# Designing a binder for a DUF4375 domain protein

How does a small protein hold a surface that is greasy in one place and charged in another? That is the chemical problem here. The target is a DUF4375 domain-containing protein from Stenotrophomonas. Its chosen site offers aromatic rings and small nonpolar side chains, with acidic and basic groups close by. A binder must bury grease against grease, yet also answer the charges.

Our binder is a 64-residue miniprotein with a loop at its start and two helices. Each step makes one change to the running best, the strongest design so far. The structures and outcomes below are all computed, not measured: a prediction model supplies them, and real binding may differ.

Target sequence: MQDQRYFAINALINDVYRGGLDAYFQNSAGGYIAEALAGLGEMQQLDVRDIVLAAQQLLFGNEAMEDHHAQRRLQIYRADGYLDDEVETALDALDGRFYALVDDGQLEELLKAYAERHRLYAAF

Starting binder sequence: MRRRRRSRKSEERERIYNAIYNFLFGWLRKNGDPEKKRELHKLYIKLTFGDIDLDEFLEEAKKL

Predicted starting complex, target first:
């Protein structure tokens, strides 16, 4: 359980750093959002969790996320492959907040401490 | 798609990230054994801690 949460959160961070929050949701890592949200809640990283939830609401609205990433791409993007301008503007702001919280809040260090606390990793 | 977004990653870092996650998600889709999944997650955690490098990770994961 905690090993899945570790994986899900680390994959979230890497995808958002690589291409922003929409990249996460339209990639395979987005299929682990339940584990990521649960792990962020467990770690009391509520501001990060709320950014991910806000991005989900922005991208999908009242639609349920499709399980397969290829179908999520169809939910997110217009036929020309781009986001709506208003959605992109709001998502840029969420990305910026995500980067600041991960950098300033040291989420990657906290995630390693989480792994150590739960014996998911032991040097010796 | 966004307008062009600056990554904080070099081209080499991008290639390394894609290799890890393409392998991981491909493996997870093909394998349902809970014990092998747990072993893969242990290797992944070791990789993220720096105890093993990418080549070591891929070589050990292929043995699962």
């Amino acid at each position: 359980m905690q090993d899945q949460r570790y994986f899900a959160i680390n994959a979230l961070i890497n995808d958002v750093y690589r291409g922003g929050l929409d990249a996460y949701f339209q990639n395979s890592a987005g299929g682990y959002i339940a584990e990521a949200l649960a792990g962020l809640g467990e770690m009391q990283q509520l501001d990060v969790r709320d950014i991910v939830l806000a991005a989900q609401q922005l991208l999908f609205g009242n639609e349920a996320m499709e399980d397969h990433h290829a179908q999520r791409r169809l939910q997110i993007y217009r036929a020309d492959g781009y986001l709506d301008d208003e959605v992109e503007t709001a998502l840029d702001a969420l990305d910026g907040r995500f980067y600041a919280l991960v950098d300033d809040g040291q989420l990657e260090e906290l995630l390693k401490a989480y792994a150590e606390r739960h014996r998911l990793y032991a040097a010796f | 798609m966004r307008r062009r977004r600056r990554s904080r990653k070099s081209e080499e870092r991008e290639r390394i990230y894609n290799a890890i996650y393409n392998f991981l998600f491909g493996w997870l889709r093909k394998n349902g054994d809970p014990e092998k999944k747990r072993e893969l997650h242990k290797l992944y955690i070791k990789l993220t801690f720096g105890d093993i490098d990418l080549d070591e990770f891929l070589e050990e994961a292929k043995k699962l």

## 1. Phenylalanine in place of Tyr21

Problem: Tyr21 sits in the binder's first helix. Can phenylalanine in place of Tyr21 be regarded as beneficial for engagement of the target?

Solution: No, it is predicted to be strongly detrimental, and the starting design remains the running best. Tyr21 has no steady contact with the target, while the new phenylalanine packs against the target's Ala11. Nearby, the binder's Lys9 leaves the target's Arg18 for its Tyr17. These contacts do not explain so large a loss. All we can say is that the side chain has lost its hydroxyl.

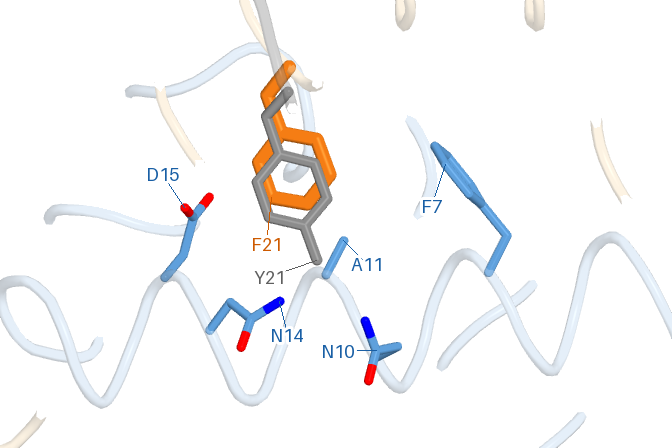
Phenylalanine in place of Tyr21, with the old side chain in gray, the new one in orange, and the target's residues, including Ala11 and Asn14, in blue. In every panel, a dashed line is a polar contact in that particular model; the discussion ignores those that don't recur across predictions.

## 2. Asparagine in place of Arg2

Problem: Arg2 lies in the binder's opening loop. Give a verdict on asparagine in place of Arg2: tighter, looser, or same binding?

Solution: Looser, by prediction, so the running best stands. Arg2 forms salt bridges with the target's Asp22, Asp92 and Asp95 and packs on Asp22, Leu83, Glu88 and Leu91. Asparagine keeps only a glancing contact with Asp92. The binder's Arg3 picks up salt bridges to Asp92 and Asp95, but its backbone hydrogen bond to Glu88 is lost. The likely reason is charge: asparagine is neutral and cannot pair with an acidic cluster.

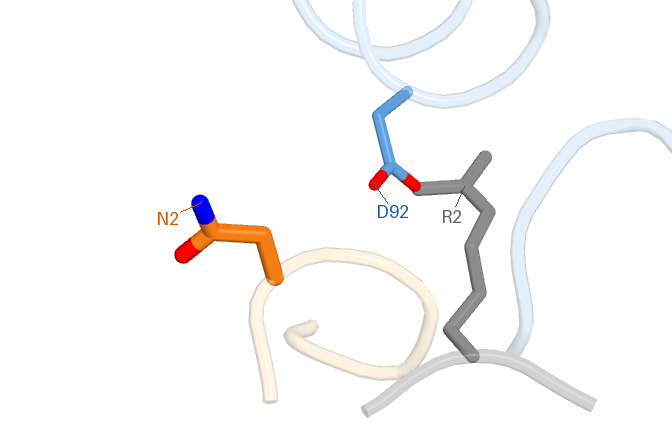
Asparagine in place of Arg2, with the old binder laid onto the new pose, near the target's Asp92.

## 3. Tyrosine in place of Lys9

Problem: Lys9 is in the same loop, just before the first helix. Would ordering tyrosine in place of Lys9 give me a better binder than I have now?

Solution: Yes, a better binder is predicted, and this design becomes the running best. Lys9 packs on the target's Arg18, but two positive charges then sit close together. Tyrosine packs on Asn14, Tyr17 and Arg18 of the target and hydrogen-bonds to Asn14. A plausible reason is that an uncharged aromatic ring removes the repulsion while covering more of the surface.

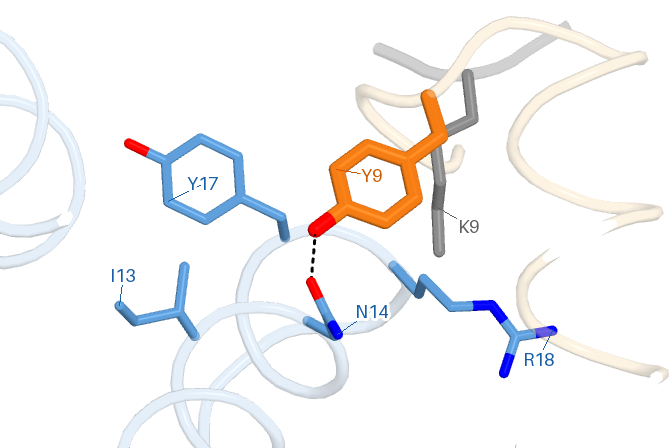
Tyrosine in place of Lys9, beside the target's Asn14, Tyr17 and Arg18.

## 4. Leucine in place of His41

Problem: His41 belongs to the second helix. After leucine replaces His41, does the binder bind the target more or less avidly?

Solution: More avidly, the model predicts, and the change is carried forward. Histidine and leucine pack on the same three target residues: Asp3, Gln4 and Phe7. What differs is the character of the side chain, and leucine's greater greasiness probably suits Phe7. Elsewhere, the binder's Arg3 gains a salt bridge with Glu88, while its Tyr21 loses packing on Ala29.

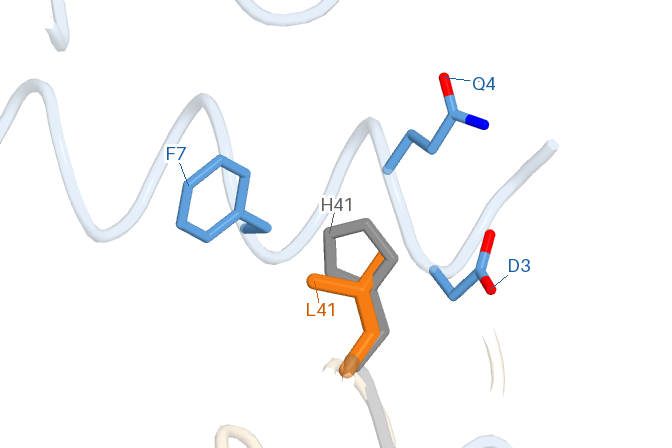
Leucine in place of His41, with the target's Asp3, Gln4 and Phe7.

## 5. Serine in place of Leu28

Problem: Leu28 is in the first helix. Is serine in place of Leu28 harmful or helpful?

Solution: Harmful, and severely so by prediction; the running best is unchanged. Leu28 packs on the target's Phe7, and serine makes no steady contact with the target at all. The binder's Thr48 also stops packing on Tyr6. Serine is small and polar, so it presumably leaves Phe7 without a greasy partner.

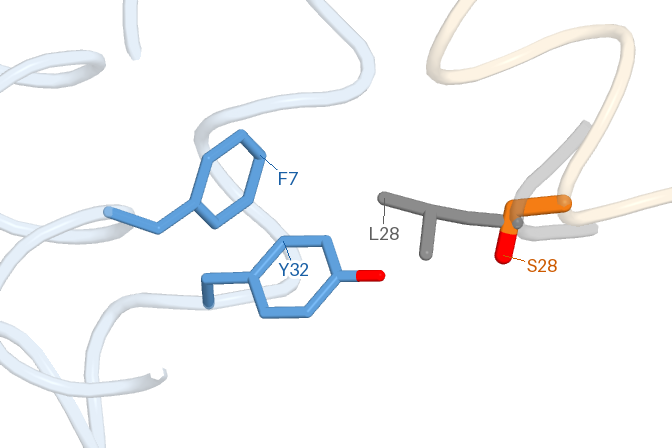
Serine in place of Leu28, near the target's Phe7 and Tyr32.

## 6. Tyrosine in place of Phe49

Problem: Phe49 is in the second helix. How does binding shift, if at all, with tyrosine in place of Phe49?

Solution: It shifts sharply downward in the prediction, and the change is dropped. Phe49 packs on five target residues: Tyr6, Lys112, Ala115, Glu116 and Tyr121. Tyrosine keeps only Lys112 and Tyr121, adding a hydrogen bond to Tyr121. Meanwhile the binder's Asp51 loses its own hydrogen bond to Tyr121, and Leu28 loses Phe7. Perhaps the added polar hydroxyl is poorly accommodated where the plain ring packs so broadly.

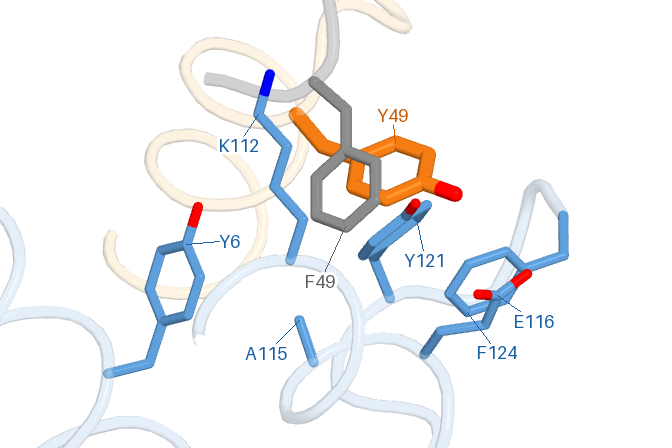
Tyrosine in place of Phe49, among the target's Tyr6, Lys112, Ala115, Glu116 and Tyr121.

## 7. Serine in place of Lys37

Problem: Lys37 is also in the second helix. Can serine in place of Lys37 be regarded as beneficial for engagement of the target?

Solution: No, it is predicted to be detrimental, and the running best stays. Lys37 packs on the target's Gln4; serine has no steady contact there. The binder's Tyr21 gains packing on Ala29, evidently without making up the difference. Serine is much shorter than lysine, which may be why the contact with Gln4 disappears.

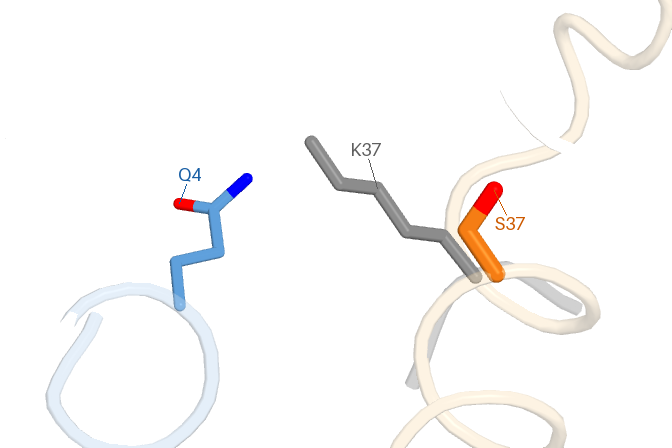
Serine in place of Lys37, near the target's Gln4.

## 8. Valine in place of Leu24

Problem: Leu24 is in the first helix. Give a verdict on valine in place of Leu24: tighter, looser, or same binding?

Solution: About the same, by prediction, so leucine is kept. Both side chains pack on the target's Phe7, and no other contact changes. Both are also nonpolar, which is probably what Phe7 asks for here; the slightly smaller size seems to cost little.

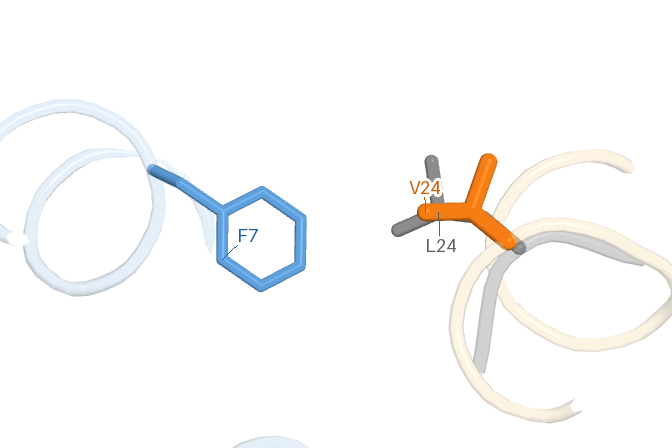
Valine in place of Leu24, with the target's Phe7.

## 9. Arginine in place of Phe49

Problem: We return to position 49 in the second helix. Would ordering arginine in place of Phe49 give me a better binder than I have now?

Solution: No, a much worse binder is predicted, and phenylalanine stays. Arginine packs on the target's Ala115, forms a salt bridge with Glu116 and hydrogen-bonds to the backbone of Leu120. Phenylalanine's packing on Tyr6, Lys112 and Tyr121 is gone, and the binder's Asp51 loses its contacts with Tyr121. The new polar contacts apparently do not repay the loss of a greasy ring.

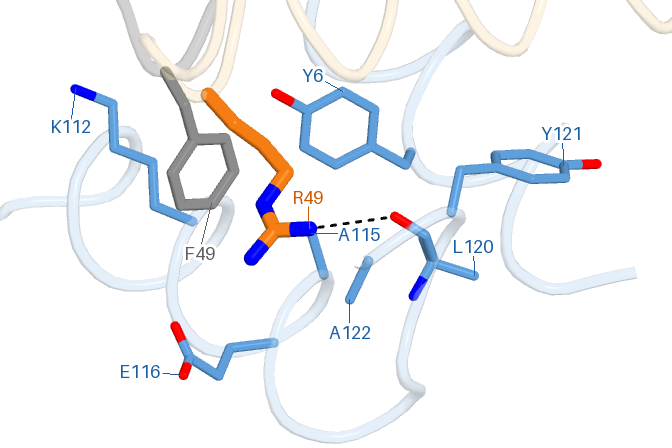
Arginine in place of Phe49, with the target's Ala115, Glu116, Leu120 and Tyr121.

## 10. Asparagine in place of Leu41

Problem: Position 41 in the second helix now holds leucine. After asparagine replaces Leu41, does the binder bind the target more or less avidly?

Solution: Less avidly, the model predicts, and the running best keeps its leucine. Leu41 packs on the target's Asp3, Gln4 and Phe7, and asparagine makes only slight contact with the same three. The binder's Tyr21 regains packing on Ala29, but the prediction still falls. Asparagine is polar, so it is probably a poorer partner for Phe7.

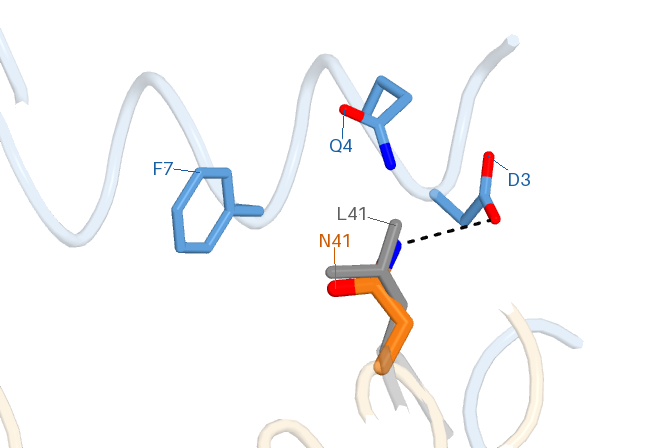
Asparagine in place of Leu41, with the target's Asp3, Gln4 and Phe7.

## 11. Tyrosine in place of Phe25

Problem: Phe25 is in the first helix. Is tyrosine in place of Phe25 harmful or helpful?

Solution: Neither, apparently: predicted binding is about the same, and phenylalanine is kept. Both residues pack on the target's Phe7, Ser28, Ala29 and Tyr32. The aromatic ring is common to both, and the extra hydroxyl seems to be tolerated.

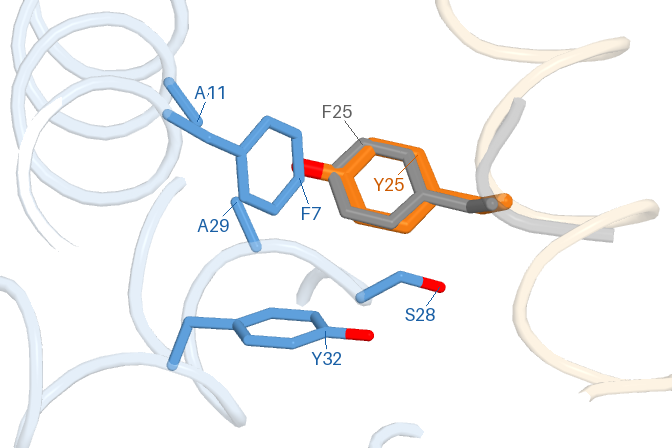
Tyrosine in place of Phe25, among the target's Phe7, Ser28, Ala29 and Tyr32.

## 12. Arginine in place of Tyr44

Problem: Tyr44 lies in the second helix. How does binding shift, if at all, with arginine in place of Tyr44?

Solution: It shifts far downward in the prediction, and the change is rejected. Tyr44 packs on the target's Tyr6, Phe7 and Asn10 and hydrogen-bonds to Asn10. With arginine, the model cannot settle on a reliable placement, so there are no new contacts to interpret. A charged, nonaromatic side chain is likely a poor substitute beside Tyr6 and Phe7.

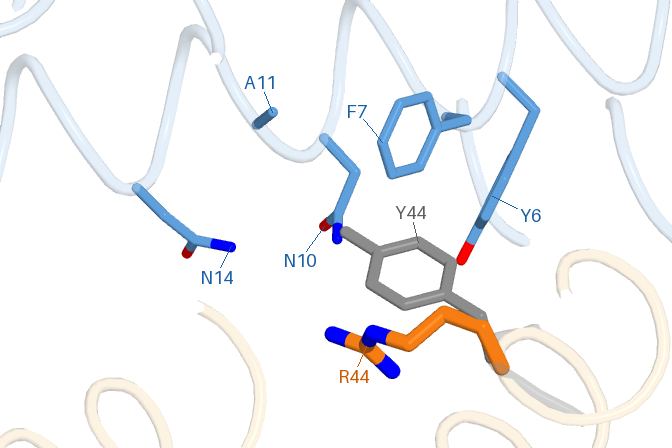
Arginine in place of Tyr44, near the target's Tyr6, Phe7 and Asn10.

## 13. Aspartate in place of Leu41

Problem: Position 41 comes up again. Can aspartate in place of Leu41 be regarded as beneficial for engagement of the target?

Solution: No, it is predicted to be strongly detrimental, and leucine remains. Aspartate still packs on the target's Asp3 but loses Gln4 and Phe7. It also places a negative charge close to that of Asp3, and this repulsion probably explains why it fares worse than neutral asparagine.

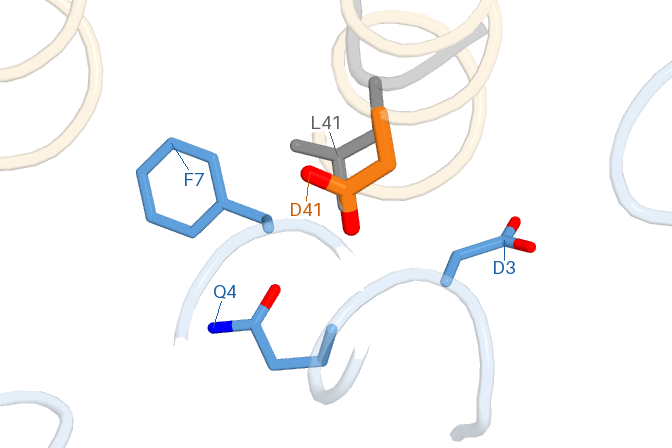
Aspartate in place of Leu41, with the target's Asp3, Gln4 and Phe7.

## 14. Valine in place of Phe25

Problem: What if position 25, in the first helix, loses its ring? Give a verdict on valine in place of Phe25: tighter, looser, or same binding?

Solution: Much looser, by prediction, so the running best stands. Valine still packs on the target's Phe7, Ser28 and Ala29 but no longer reaches Tyr32. The binder's Arg29 packs on Tyr32 instead, and its Ser7 gains a hydrogen bond to the backbone of Arg18. Since tyrosine is tolerated here, the missing aromatic bulk is the likely trouble.

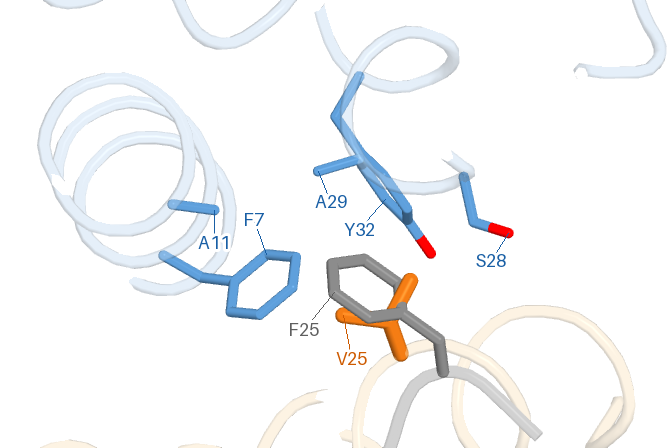
Valine in place of Phe25, near the target's Phe7, Ser28, Ala29 and Tyr32.

## 15. Asparagine in place of Glu14

Problem: Glu14 is in the first helix. Would ordering asparagine in place of Glu14 give me a better binder than I have now?

Solution: Yes, a better binder is predicted, and this becomes the running best. Yet Glu14 packs on the target's Arg18 and forms a salt bridge with it, while asparagine only grazes it. The binder's Ser7 gains a hydrogen bond to Arg18's backbone, but Arg5 loses packing on Gly19 and Tyr44 loses packing on Asn10. The contacts do not account for the gain. A visible salt bridge, then, is no guarantee of a better prediction.

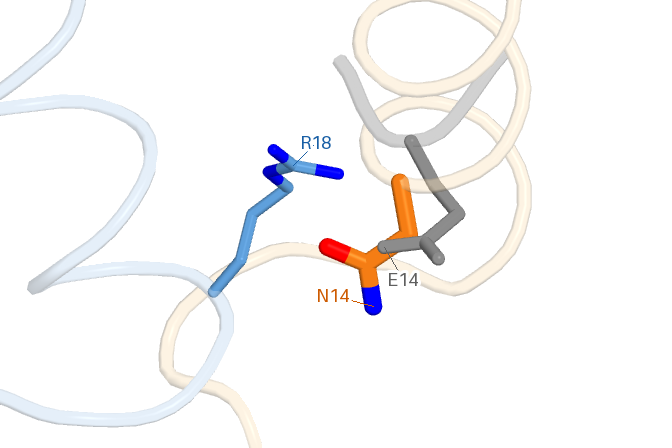
Asparagine in place of Glu14, near the target's Arg18.

## 16. Threonine in place of Tyr9

Problem: Position 9, in the opening loop, now holds tyrosine. After threonine replaces Tyr9, does the binder bind the target more or less avidly?

Solution: Far less avidly, the model predicts, and tyrosine stays. Threonine keeps packing on the target's Arg18 but loses Tyr17 and both contacts with Asn14. The binder's Tyr21 also loses its packing on Asn14 and its hydrogen bond to it. The binder's Arg13 gains contacts with Asn14 and Glu108, without rescuing the result. Threonine is probably too small to replace the ring.

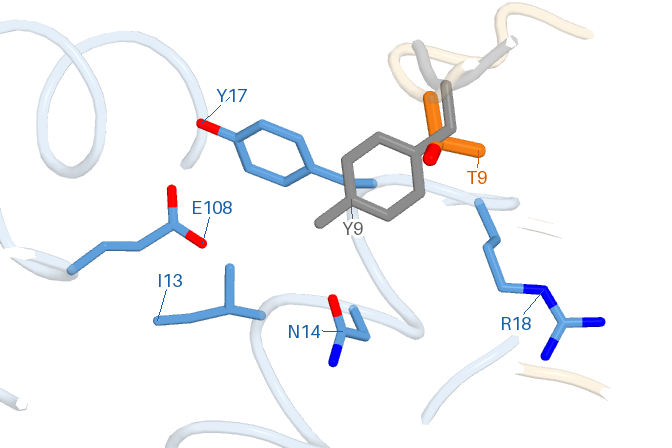
Threonine in place of Tyr9, with the target's Asn14, Tyr17, Arg18 and Glu108.

## 17. Arginine in place of Tyr9

Problem: Would a longer, charged side chain serve at position 9? Is arginine in place of Tyr9 harmful or helpful?

Solution: Harmful, by prediction, and the running best is unchanged. Arginine packs on the target's Tyr17 and forms a salt bridge with Glu108, but the contacts with Asn14 and Arg18 are lost. The new salt bridge evidently does not compensate. As with the original lysine, a positive charge is probably unwelcome near Arg18.

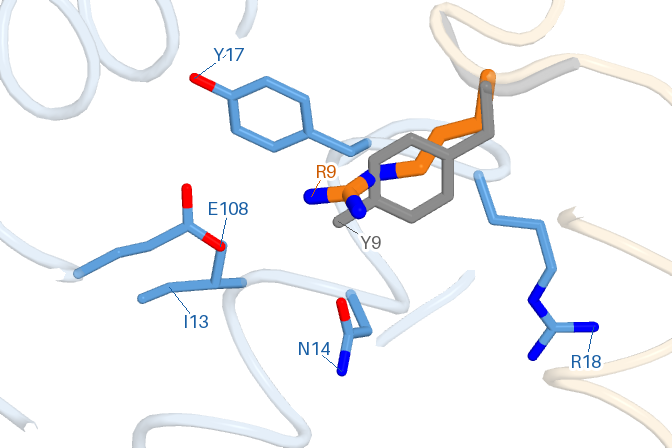
Arginine in place of Tyr9, with the target's Asn14, Tyr17, Arg18 and Glu108.

## 18. Histidine in place of Arg2

Problem: Back to position 2 in the opening loop. How does binding shift, if at all, with histidine in place of Arg2?

Solution: It shifts downward in the prediction, and arginine is retained. Arg2's salt bridges with the target's Asp22, Asp92 and Asp95 vanish, as does its packing on Asp22, Glu88 and Leu91. Histidine finds no steady contact. The binder's Arg3 also loses a salt bridge with Asp85 and its backbone hydrogen bond to Glu88. Histidine is shorter and usually neutral, so it likely answers these acids poorly.

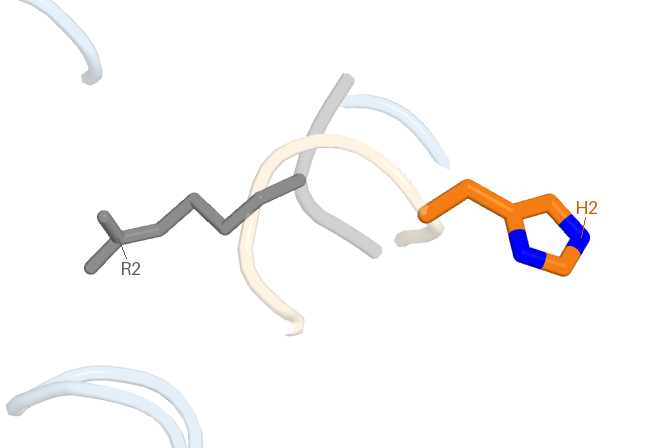
Histidine in place of Arg2, with the old binder laid onto the new pose and no target residue close enough to be drawn.

## 19. Alanine in place of Ile45

Problem: Ile45 is in the second helix. Can alanine in place of Ile45 be regarded as beneficial for engagement of the target?

Solution: No, it is predicted to be detrimental, and isoleucine stays. Alanine still packs on the target's Tyr6 and Leu120 but loses Tyr121. Around it, the binder's Thr48 and Phe49 stop packing on Tyr6, and Tyr44 loses its hydrogen bond to Asn10. Lys37 gains contacts with Gln4, but not enough to offset this. Alanine's small size probably leaves the greasy patch underfilled.

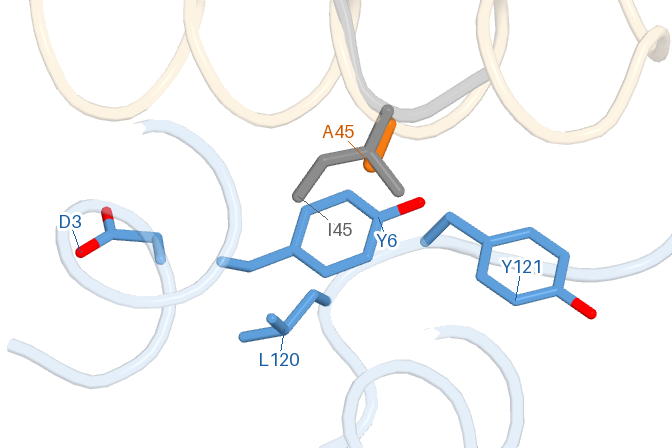
Alanine in place of Ile45, near the target's Tyr6, Leu120 and Tyr121.

## What this target wants from a binder

The best design carries three changes from the start: tyrosine at position 9, leucine at 41 and asparagine at 14. It is predicted to bind far better than the starting design.

Final binder sequence: MRRRRRSRYSEERNRIYNAIYNFLFGWLRKNGDPEKKRELLKLYIKLTFGDIDLDEFLEEAKKL

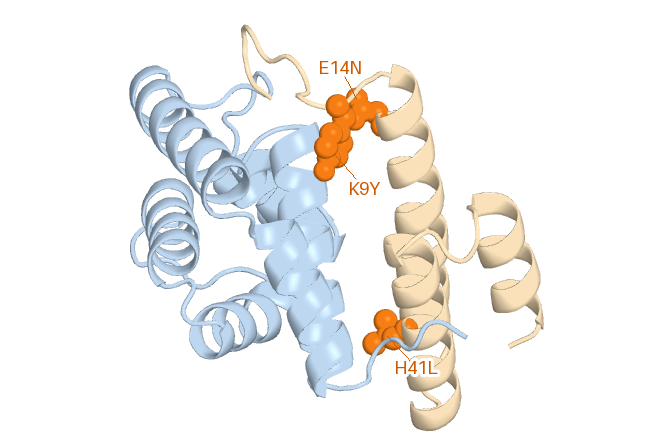
The whole final complex, with the target in pale blue, the binder in pale orange, and the side chains that differ from the start as orange spheres.

What do the predictions favor? First, grease around the target's Phe7 and Tyr6. Binder positions 24, 28, 41 and 45 favor nonpolar side chains: valine will do at 24, but polar replacements fail at 28 and 41, and alanine is too little at 45. Position 25 wants an aromatic ring, with or without a hydroxyl. Position 49 wants phenylalanine itself, since even tyrosine is predicted to do much worse. Tyrosine at 44 is favored over arginine, the only alternative tried.

Second, charge must match its surroundings. Arginine at position 2 suits the target's Asp22, Asp92 and Asp95, and both neutral asparagine and histidine fall short. Near the target's Arg18, position 9 favors tyrosine over lysine, arginine or threonine. Avoid a negative charge at 41, beside Asp3.

Some lessons stay tentative. Keeping Tyr21, Lys37 and the asparagine at 14 is favored, but 21 and 14 lack a clear explanation in the contacts, and each of the three rests on a single comparison. The broader habit to take away is to fill the greasy patch first, place charges only where they find opposites, and not to count on a new salt bridge to pay for a lost ring.